The target is a Complex 1 LYR protein domain-containing protein from the budding yeasts of the order Saccharomycetales. Its binding site is mostly helical, a hydrophobic surface bordered by arginines and lysines. A 69-residue minibinder lies against it, chiefly through its first and third helices.

Target sequence: MSTVVEHSAKDVLALYRSFLRNASKFGNYNFRSYFLRKTRDTFRENKNITDKEQIDKFFKQSQLDLAILKRQATISQMYHFDKTVVEKL

Starting binder: SIEEAMEFILEMLDFFEKFSSPEIAEKGRRAIRKAAREAESEEEFLLMAVDIFEELIEILEELEEAENQ

Structure prediction before any mutation:
């Protein structure tokens, strides 16, 4: 059983800031749109939660999603570098 | 699209409101809507949103300091 963490308003905004910063790094519109839409659907499913355990679970899942986003943004930048060499003329 | 990104961020602020106040959340919403009208690309909008969230964090830090004094 995981330890439940109480989250502050600053923790929420810091998470959001990281999501948006990493989303901005995607050169591929389809991947960026997919991540934004997937995350929005997750937020909508959880918009009415008030229980500390459910909020902590949502935050921990969001941290995992952020880690995936960061990895995919890095890979996208490596792929974009190859496309940039070809597309620069 | 910028509109899709804006809707997402407005929903983030709705969730954020659970941890803060309606006033701070609404300040964020107004700034996000303005940024969406001014941005020339989705990338630019997302970066403007990052700056807006940094500003909200600074407001929260100032409120914390006032409470500790």
């Amino acid at each position: 059983m995981s330890t439940v963490v109480e989250h502050s308003a600053k923790d929420v905004l810091a998470l959001y800031r990281s999501f948006l910063r990493n989303a901005s790094k995607f050169g591929n519109y389809n991947f960026r749109s997919y991540f934004l839409r997937k995350t929005r659907d997750t937020f909508r499913e959880n918009k009415n939660i008030t229980d500390k355990e459910q909020i902590d679970k949502f935050f921990k899942q969001s941290q995992l999603d952020l880690a995936i986003l960061k990895r995919q943004a890095t890979i996208s930048q490596m792929y974009h570098f190859d496309k940039t060499v070809v597309e620069k003329l | 699209s910028i509109e899709e990104a804006m809707e997402f961020i407005l929903e983030m602020l709705d969730f954020f409101e659970k941890f803060s106040s309606p006033e701070i959340a609404e300040k964020g919403r107004r700034a996000i809507r303005k940024a969406a009208r001014e941005a020339e690309s989705e990338e630019e909008f997302l970066l403007m949103a990052v700056d807006i969230f940094e500003e909200l964090i600074e407001i929260l830090e100032e409120l914390e300091e006032a409470e500790n004094q």

All structures and outcomes here are computed, and none comes from an experiment. Substitutions are always in the binder. Each design is compared with the parent, the best design so far, and its substitutions are carried forward only if it improves on that parent.

Q: Is binding to the target enhanced by F16->M?

A: No, predicted binding is essentially unaltered. Binder F16, in helix 1, rests against target A9, V12 and L13, and methionine reaches the same three residues. A flexible hydrophobic chain seems to serve this aliphatic patch about as well as an aromatic ring.

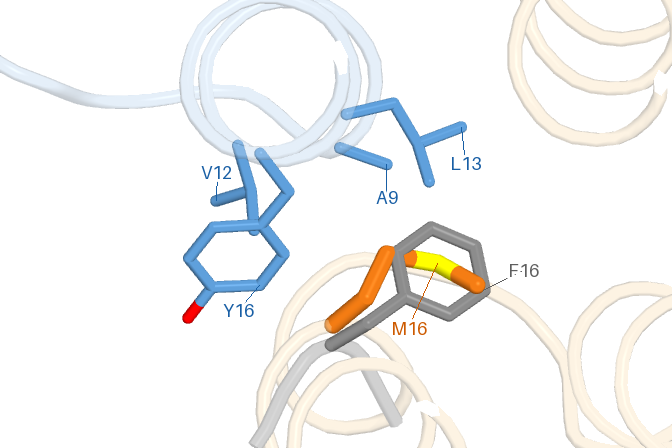
F16->M beside target A9, V12, L13 and Y16, with the old side chain gray, the new one orange and target residues blue. These views use one predicted model apiece and draw its polar contacts as dashes; the text goes by what most predictions agree on, which may be fewer bonds.

Q: Will the target be bound less tightly after L60->I?

A: No, about equally tightly in the prediction. Both leucine and isoleucine at this helix 3 position contact target A9 and K10. They match in size and are similarly hydrophobic, so moving the branch point appears to matter little.

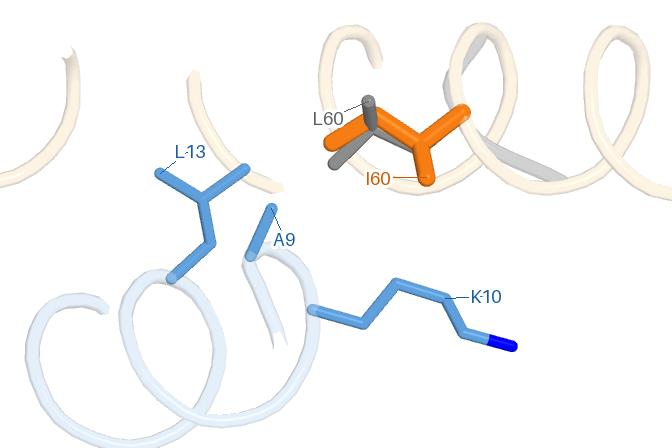
L60->I beside target A9, K10 and L13.

Q: True or false: E43->S with E64->F would boost the binder's affinity for the target.

A: False; predicted affinity goes down. Binder position 43, in helix 3, only grazes the target with either side chain. Farther along that helix, E64 forms a salt bridge with target K10, whereas phenylalanine finds no lasting partner. The lost charge pair is a plausible cause, though neither substitution is tested alone.

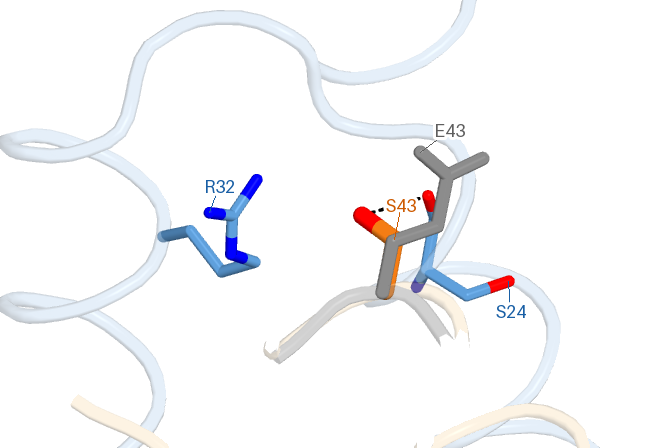
E43->S beside target S24 and R32.

Q: Is binding enhanced by the variant carrying F8->A and F19->L?

A: No, computed binding is essentially unaltered. Binder F8 lies against target L36, T39 and R40, and alanine keeps only R40. Binder F19 touches target H7, S8, A9, V12 and I55, and leucine keeps only A9. Other helix 1 residues pick up contacts with target V12, L13 and Y16, which may offset the missing rings.

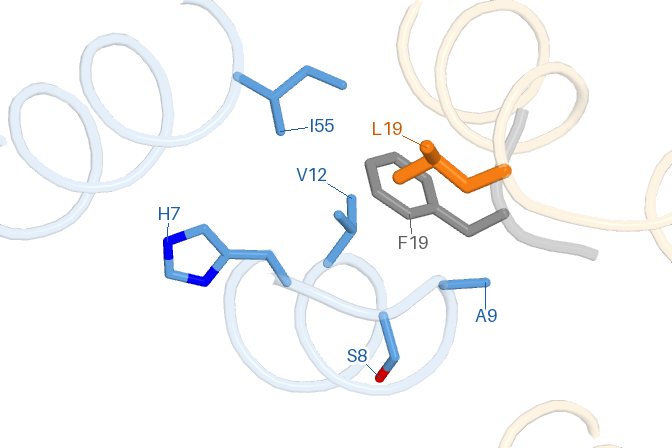
F19->L beside target H7, S8, A9, V12 and I55.

Q: Will the target be bound less tightly after E43->Q?

A: No, more tightly, as modelled. Binder E43 only brushes target S24. Glutamine hydrogen-bonds to the backbone of target S24 and F26 and leans against R32. Its amide can donate hydrogen bonds to backbone carbonyls, which a charged glutamate cannot, and this probably explains the gain. This design becomes the parent.

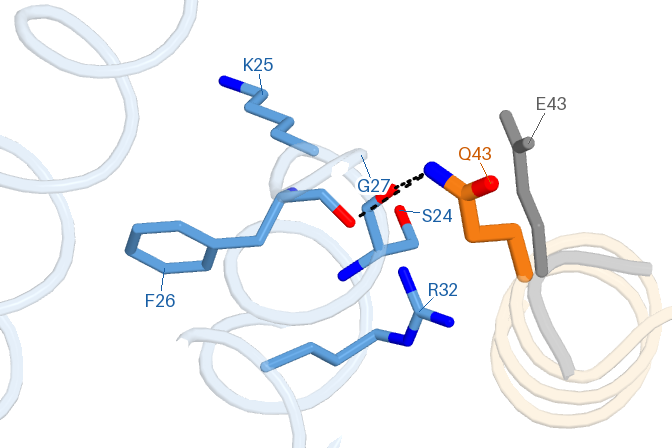
E43->Q beside target S24, K25, F26, G27 and R32.

Q: True or false: F19->L with I57->F would boost affinity.

A: False; computed affinity drops. Leucine at binder position 19 again keeps only target A9, and binder F16 loses target V12. In helix 3, phenylalanine touches target K10 and L13 just as I57 does. Since F19->L is tolerated alongside F8->A, suspicion falls on the bulkier ring at 57, but the contacts do not settle it.

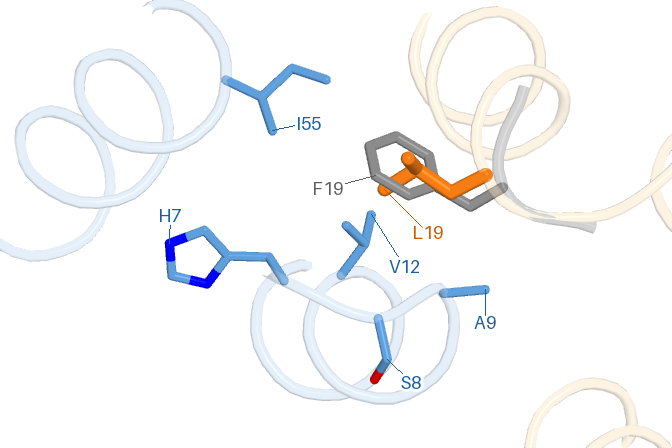
F19->L with target H7, S8, A9, V12 and I55.

Q: Is binding enhanced by E54->S?

A: No, it is predicted to stay about the same. Binder E54, in helix 3, lies against target R17 and forms a salt bridge with R21. Serine trades both for a hydrogen bond to target R17, which may be enough to compensate.

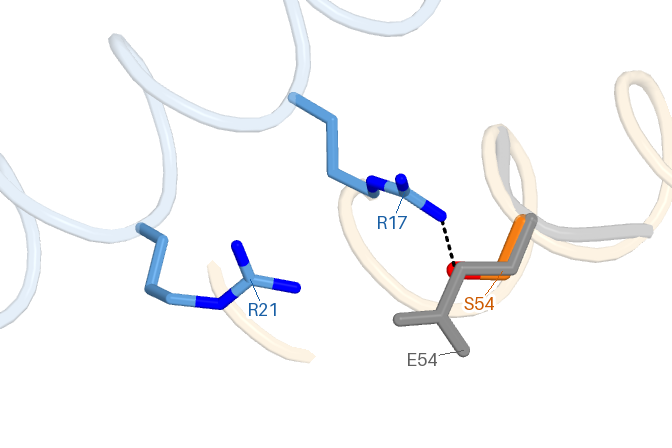
E54->S beside target R17 and R21.

Q: Will the target be bound less tightly after S1->H, L46->M and F53->Y?

A: Yes, less tightly in the prediction. Histidine turns a glancing contact with target Y29 into packing and a hydrogen bond. Methionine keeps target A23 and S24 and adds R32 and L36, while tyrosine retains target L13, Y16, R17 and L20. Elsewhere, binder E7 and E11 lose salt bridges to target R40, although binder E4 gains one to target R37. Placing a hydroxyl on a largely hydrophobic surface may be costly, but no single cause is isolated.

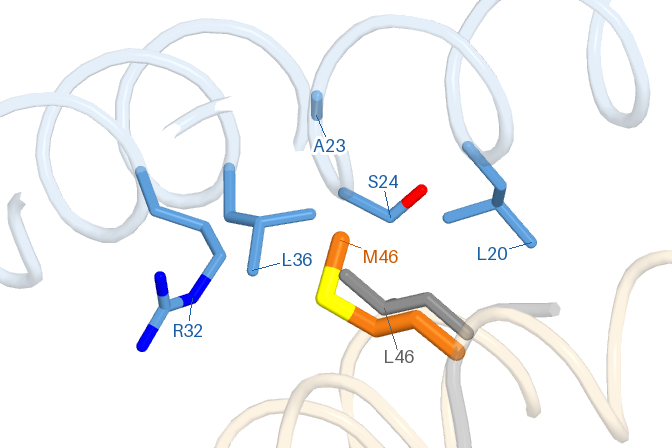
L46->M beside target L20, A23, S24, R32 and L36.

Q: True or false: I9->K, M12->N and E64->Y together would boost affinity.

A: False; predicted affinity falls sharply. In the parent, I9 touches target L20, M12 sits against target Y16, L20 and F43, and E64 pairs with target K10. The variant cannot be placed reliably on the target, so its contacts are unknown. A charge and a polar amide in the hydrophobic centre of the interface are likely to be disruptive, and removing the acid may add to the cost.

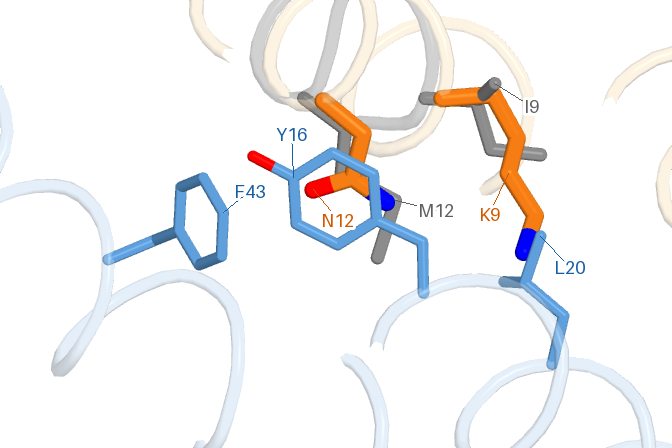
M12->N and I9->K laid onto the parent's pose, beside target Y16, L20 and F43.

Q: Is binding enhanced by L46->A?

A: No, modelled binding is greatly diminished. Binder L46, in helix 3, fits against target A23 and S24, while alanine hardly reaches target L20 and S24. Helix 1 also loses its salt bridges to target R40, and binder M12 loses target L20. The leucine probably fills a space that helps seat both helices.

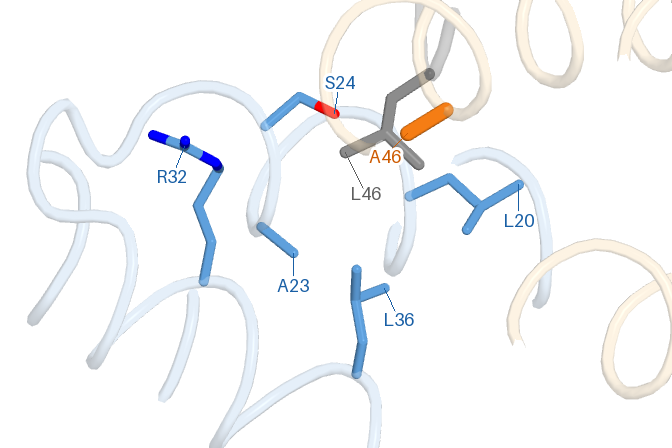
L46->A beside target L20, A23, S24, R32 and L36.

Q: Will the target be bound less tightly after L47->S, F53->I and I57->E?

A: Yes, it is expected to be held less tightly. Serine all but gives up the leucine's contact with target S24. Isoleucine at 53 keeps target L13 and R17 but loses Y16 and L20. Glutamate at 57 leaves target K10, gaining a salt bridge to R17 and a hydrogen bond to the backbone of A14. These polar gains apparently cannot repay the thinner hydrophobic packing along helix 3.

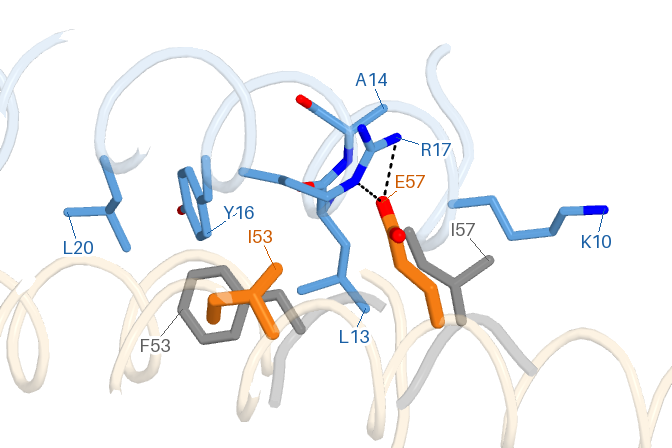
I57->E and F53->I beside target K10, L13, A14, Y16, R17 and L20.

Q: True or false: E11->R would boost affinity.

A: False; computed affinity goes down steeply. Binder E11, in helix 1, forms salt bridges with target R40 and R44. Arginine makes no stable contact, and the bridge from binder E7 to target R40 disappears too. Reversing the charge most likely replaces attraction with repulsion at this basic patch.

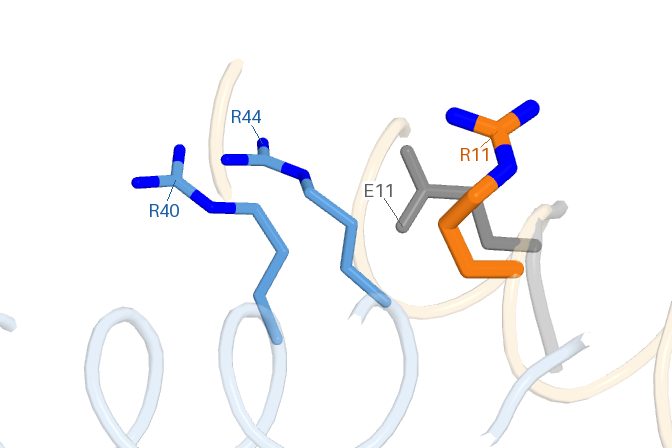
E11->R beside target R40 and R44.

Q: Is binding enhanced by the variant carrying A5->S, M12->I and E42->Q?

A: Yes, predicted binding is enhanced. Serine just reaches target L36, where alanine has no regular partner. Isoleucine keeps the methionine's packing against target Y16 but not L20 or F43, while binder F8 now meets target Y16 too. In helix 3, glutamine exchanges a salt bridge with target R32 for a hydrogen bond and adds contact with target Y29. With gains and losses mixed, no one substitution can be credited. All three pass into the new parent.

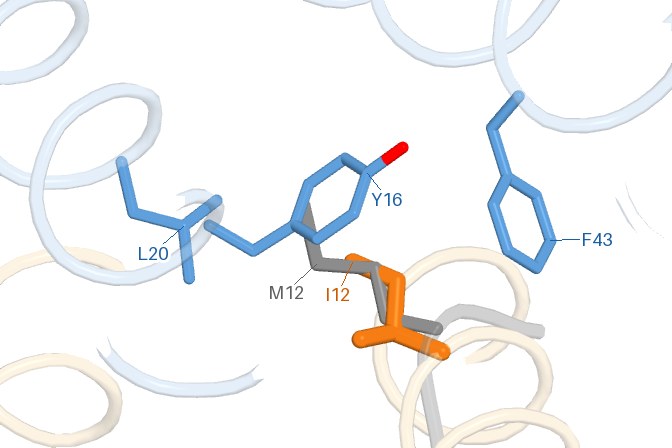
M12->I beside target Y16, L20 and F43.

Q: Will the target be bound less tightly after E11->D and Q42->R?

A: Yes, far less tightly, as modelled. In this parent E11 bridges to target R44 and K47; aspartate, one carbon shorter, keeps only a contact with target F43. Arginine at 42 leaves target Y29 and R32 for a hydrogen bond to S33, and binder Q43 loses target F26 and R32. Too short an acid and a positive charge near target R32 could each contribute.

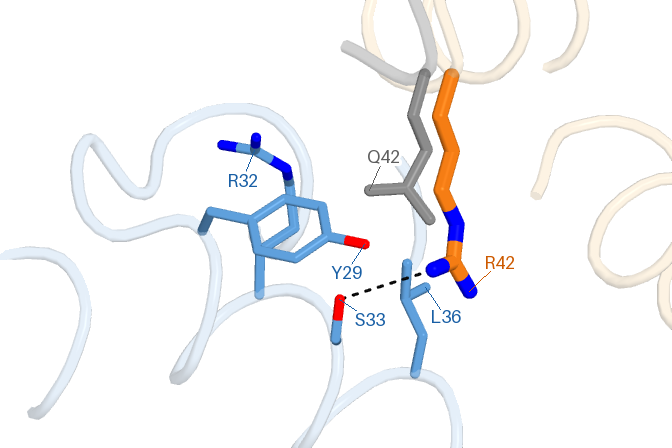
Q42->R beside target Y29, R32, S33 and L36.

Q: True or false: F19->I with Q42->H would boost affinity.

A: True, predicted affinity goes up. Histidine preserves the glutamine's contact with target Y29 and hydrogen bond to R32, and also rests against that arginine. Isoleucine at 19 keeps target A9 but drops S8 and V12, while binder I12 gains target F43. A flat, polar ring may suit the tyrosine and arginine well, though its effect is not isolated. Both substitutions join the parent.

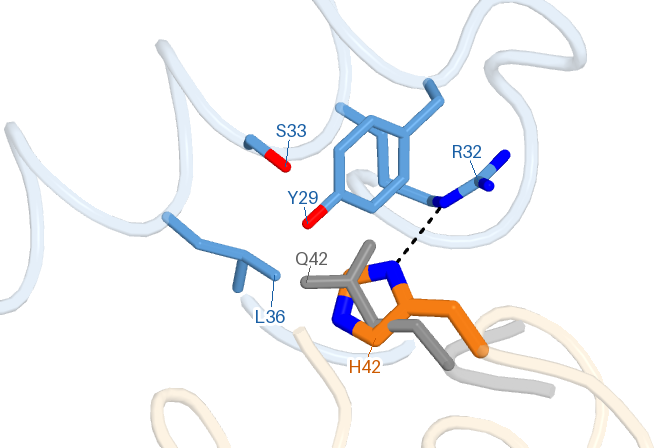
Q42->H beside target Y29, R32, S33 and L36.

Q: Is binding enhanced by E11->K with E54->Q?

A: No, computed binding is much diminished. The parent's E11 and E54 form salt bridges with target R44 and R21, respectively, and the variant has no trustworthy placement to compare. Since position 54 tolerates serine while arginine alone at 11 is very damaging, the charge reversal at 11 is the likelier cause.

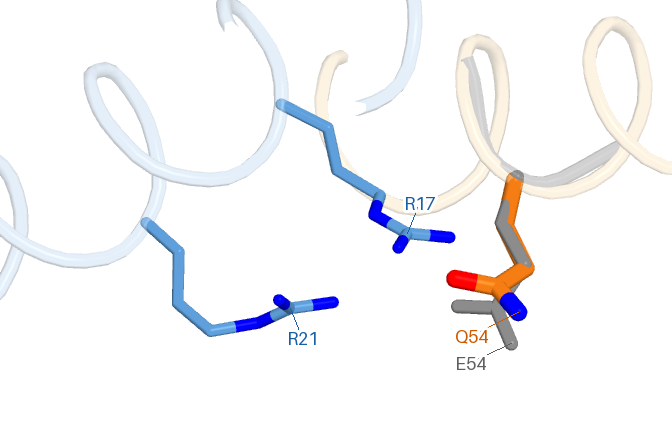
E54->Q laid onto the parent's pose, beside target R17 and R21.

Q: Will the target be bound less tightly after F16->K, V50->Y and E64->L?

A: Yes, much less tightly in the prediction. Lysine loses the phenylalanine's hold on target A9 and L13. Tyrosine in helix 3 still touches target R17 and R21 but misses L20, which valine reaches. Leucine cannot replace the salt bridge to target K10. Each substitution removes a chemically well-matched contact, so all three may share the blame.

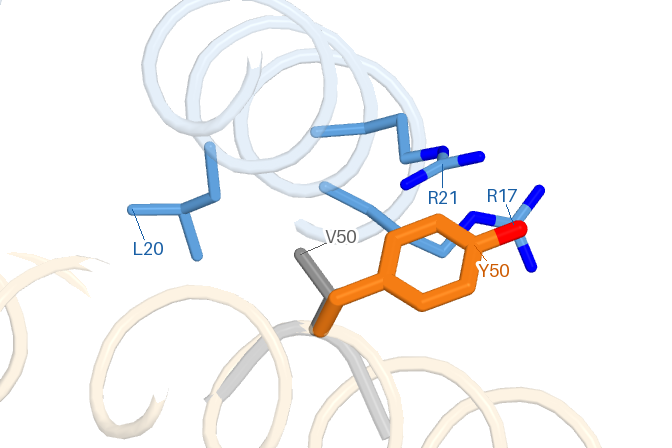
V50->Y beside target R17, L20 and R21.

The best design overall carries A5->S, M12->I, F19->I, E42->H and E43->Q. It is predicted to bind far better than the starting binder, and its interface is modelled with confidence.

Final binder: SIEESMEFILEILDFFEKISSPEIAEKGRRAIRKAAREAESHQEFLLMAVDIFEELIEILEELEEAENQ

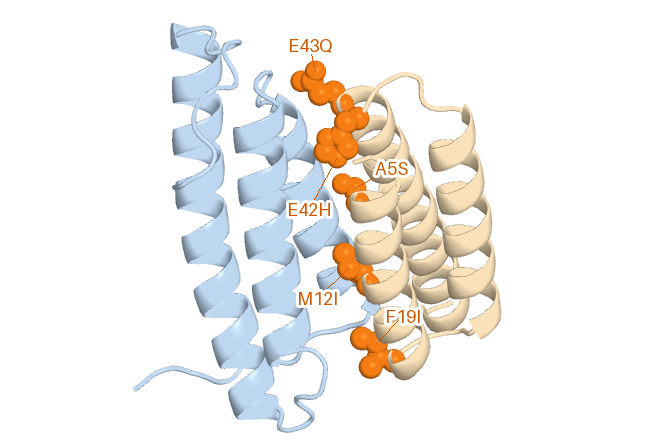
The final complex, with the target pale blue, the binder pale orange and side chains that differ from the start as orange spheres.

The predictions favor a binder that covers the target's hydrophobic centre, around L13, Y16, L20 and F43, with nonpolar side chains. Binder I9, I12, F16, V50, F53 and I57 help supply them, though the evidence comes mostly from combined substitutions. Binder position 46 needs more bulk than alanine, and leucine serves well. At the edge, the favored residues are glutamine at binder 43, bonding to the target backbone, and, less certainly, histidine at 42, facing target Y29 and R32.

The basic rim favors glutamate at binder 11, opposite target R44, and probably at 64, opposite target K10. There is more freedom at binder 8, 19 and 54, and similar hydrophobic residues are tolerated at 16 and 60. The clearest things to avoid are a positive charge at 11 and a very small side chain at 46, followed by polar or charged residues in the hydrophobic centre and, more tentatively, aspartate at 11 or arginine at 42.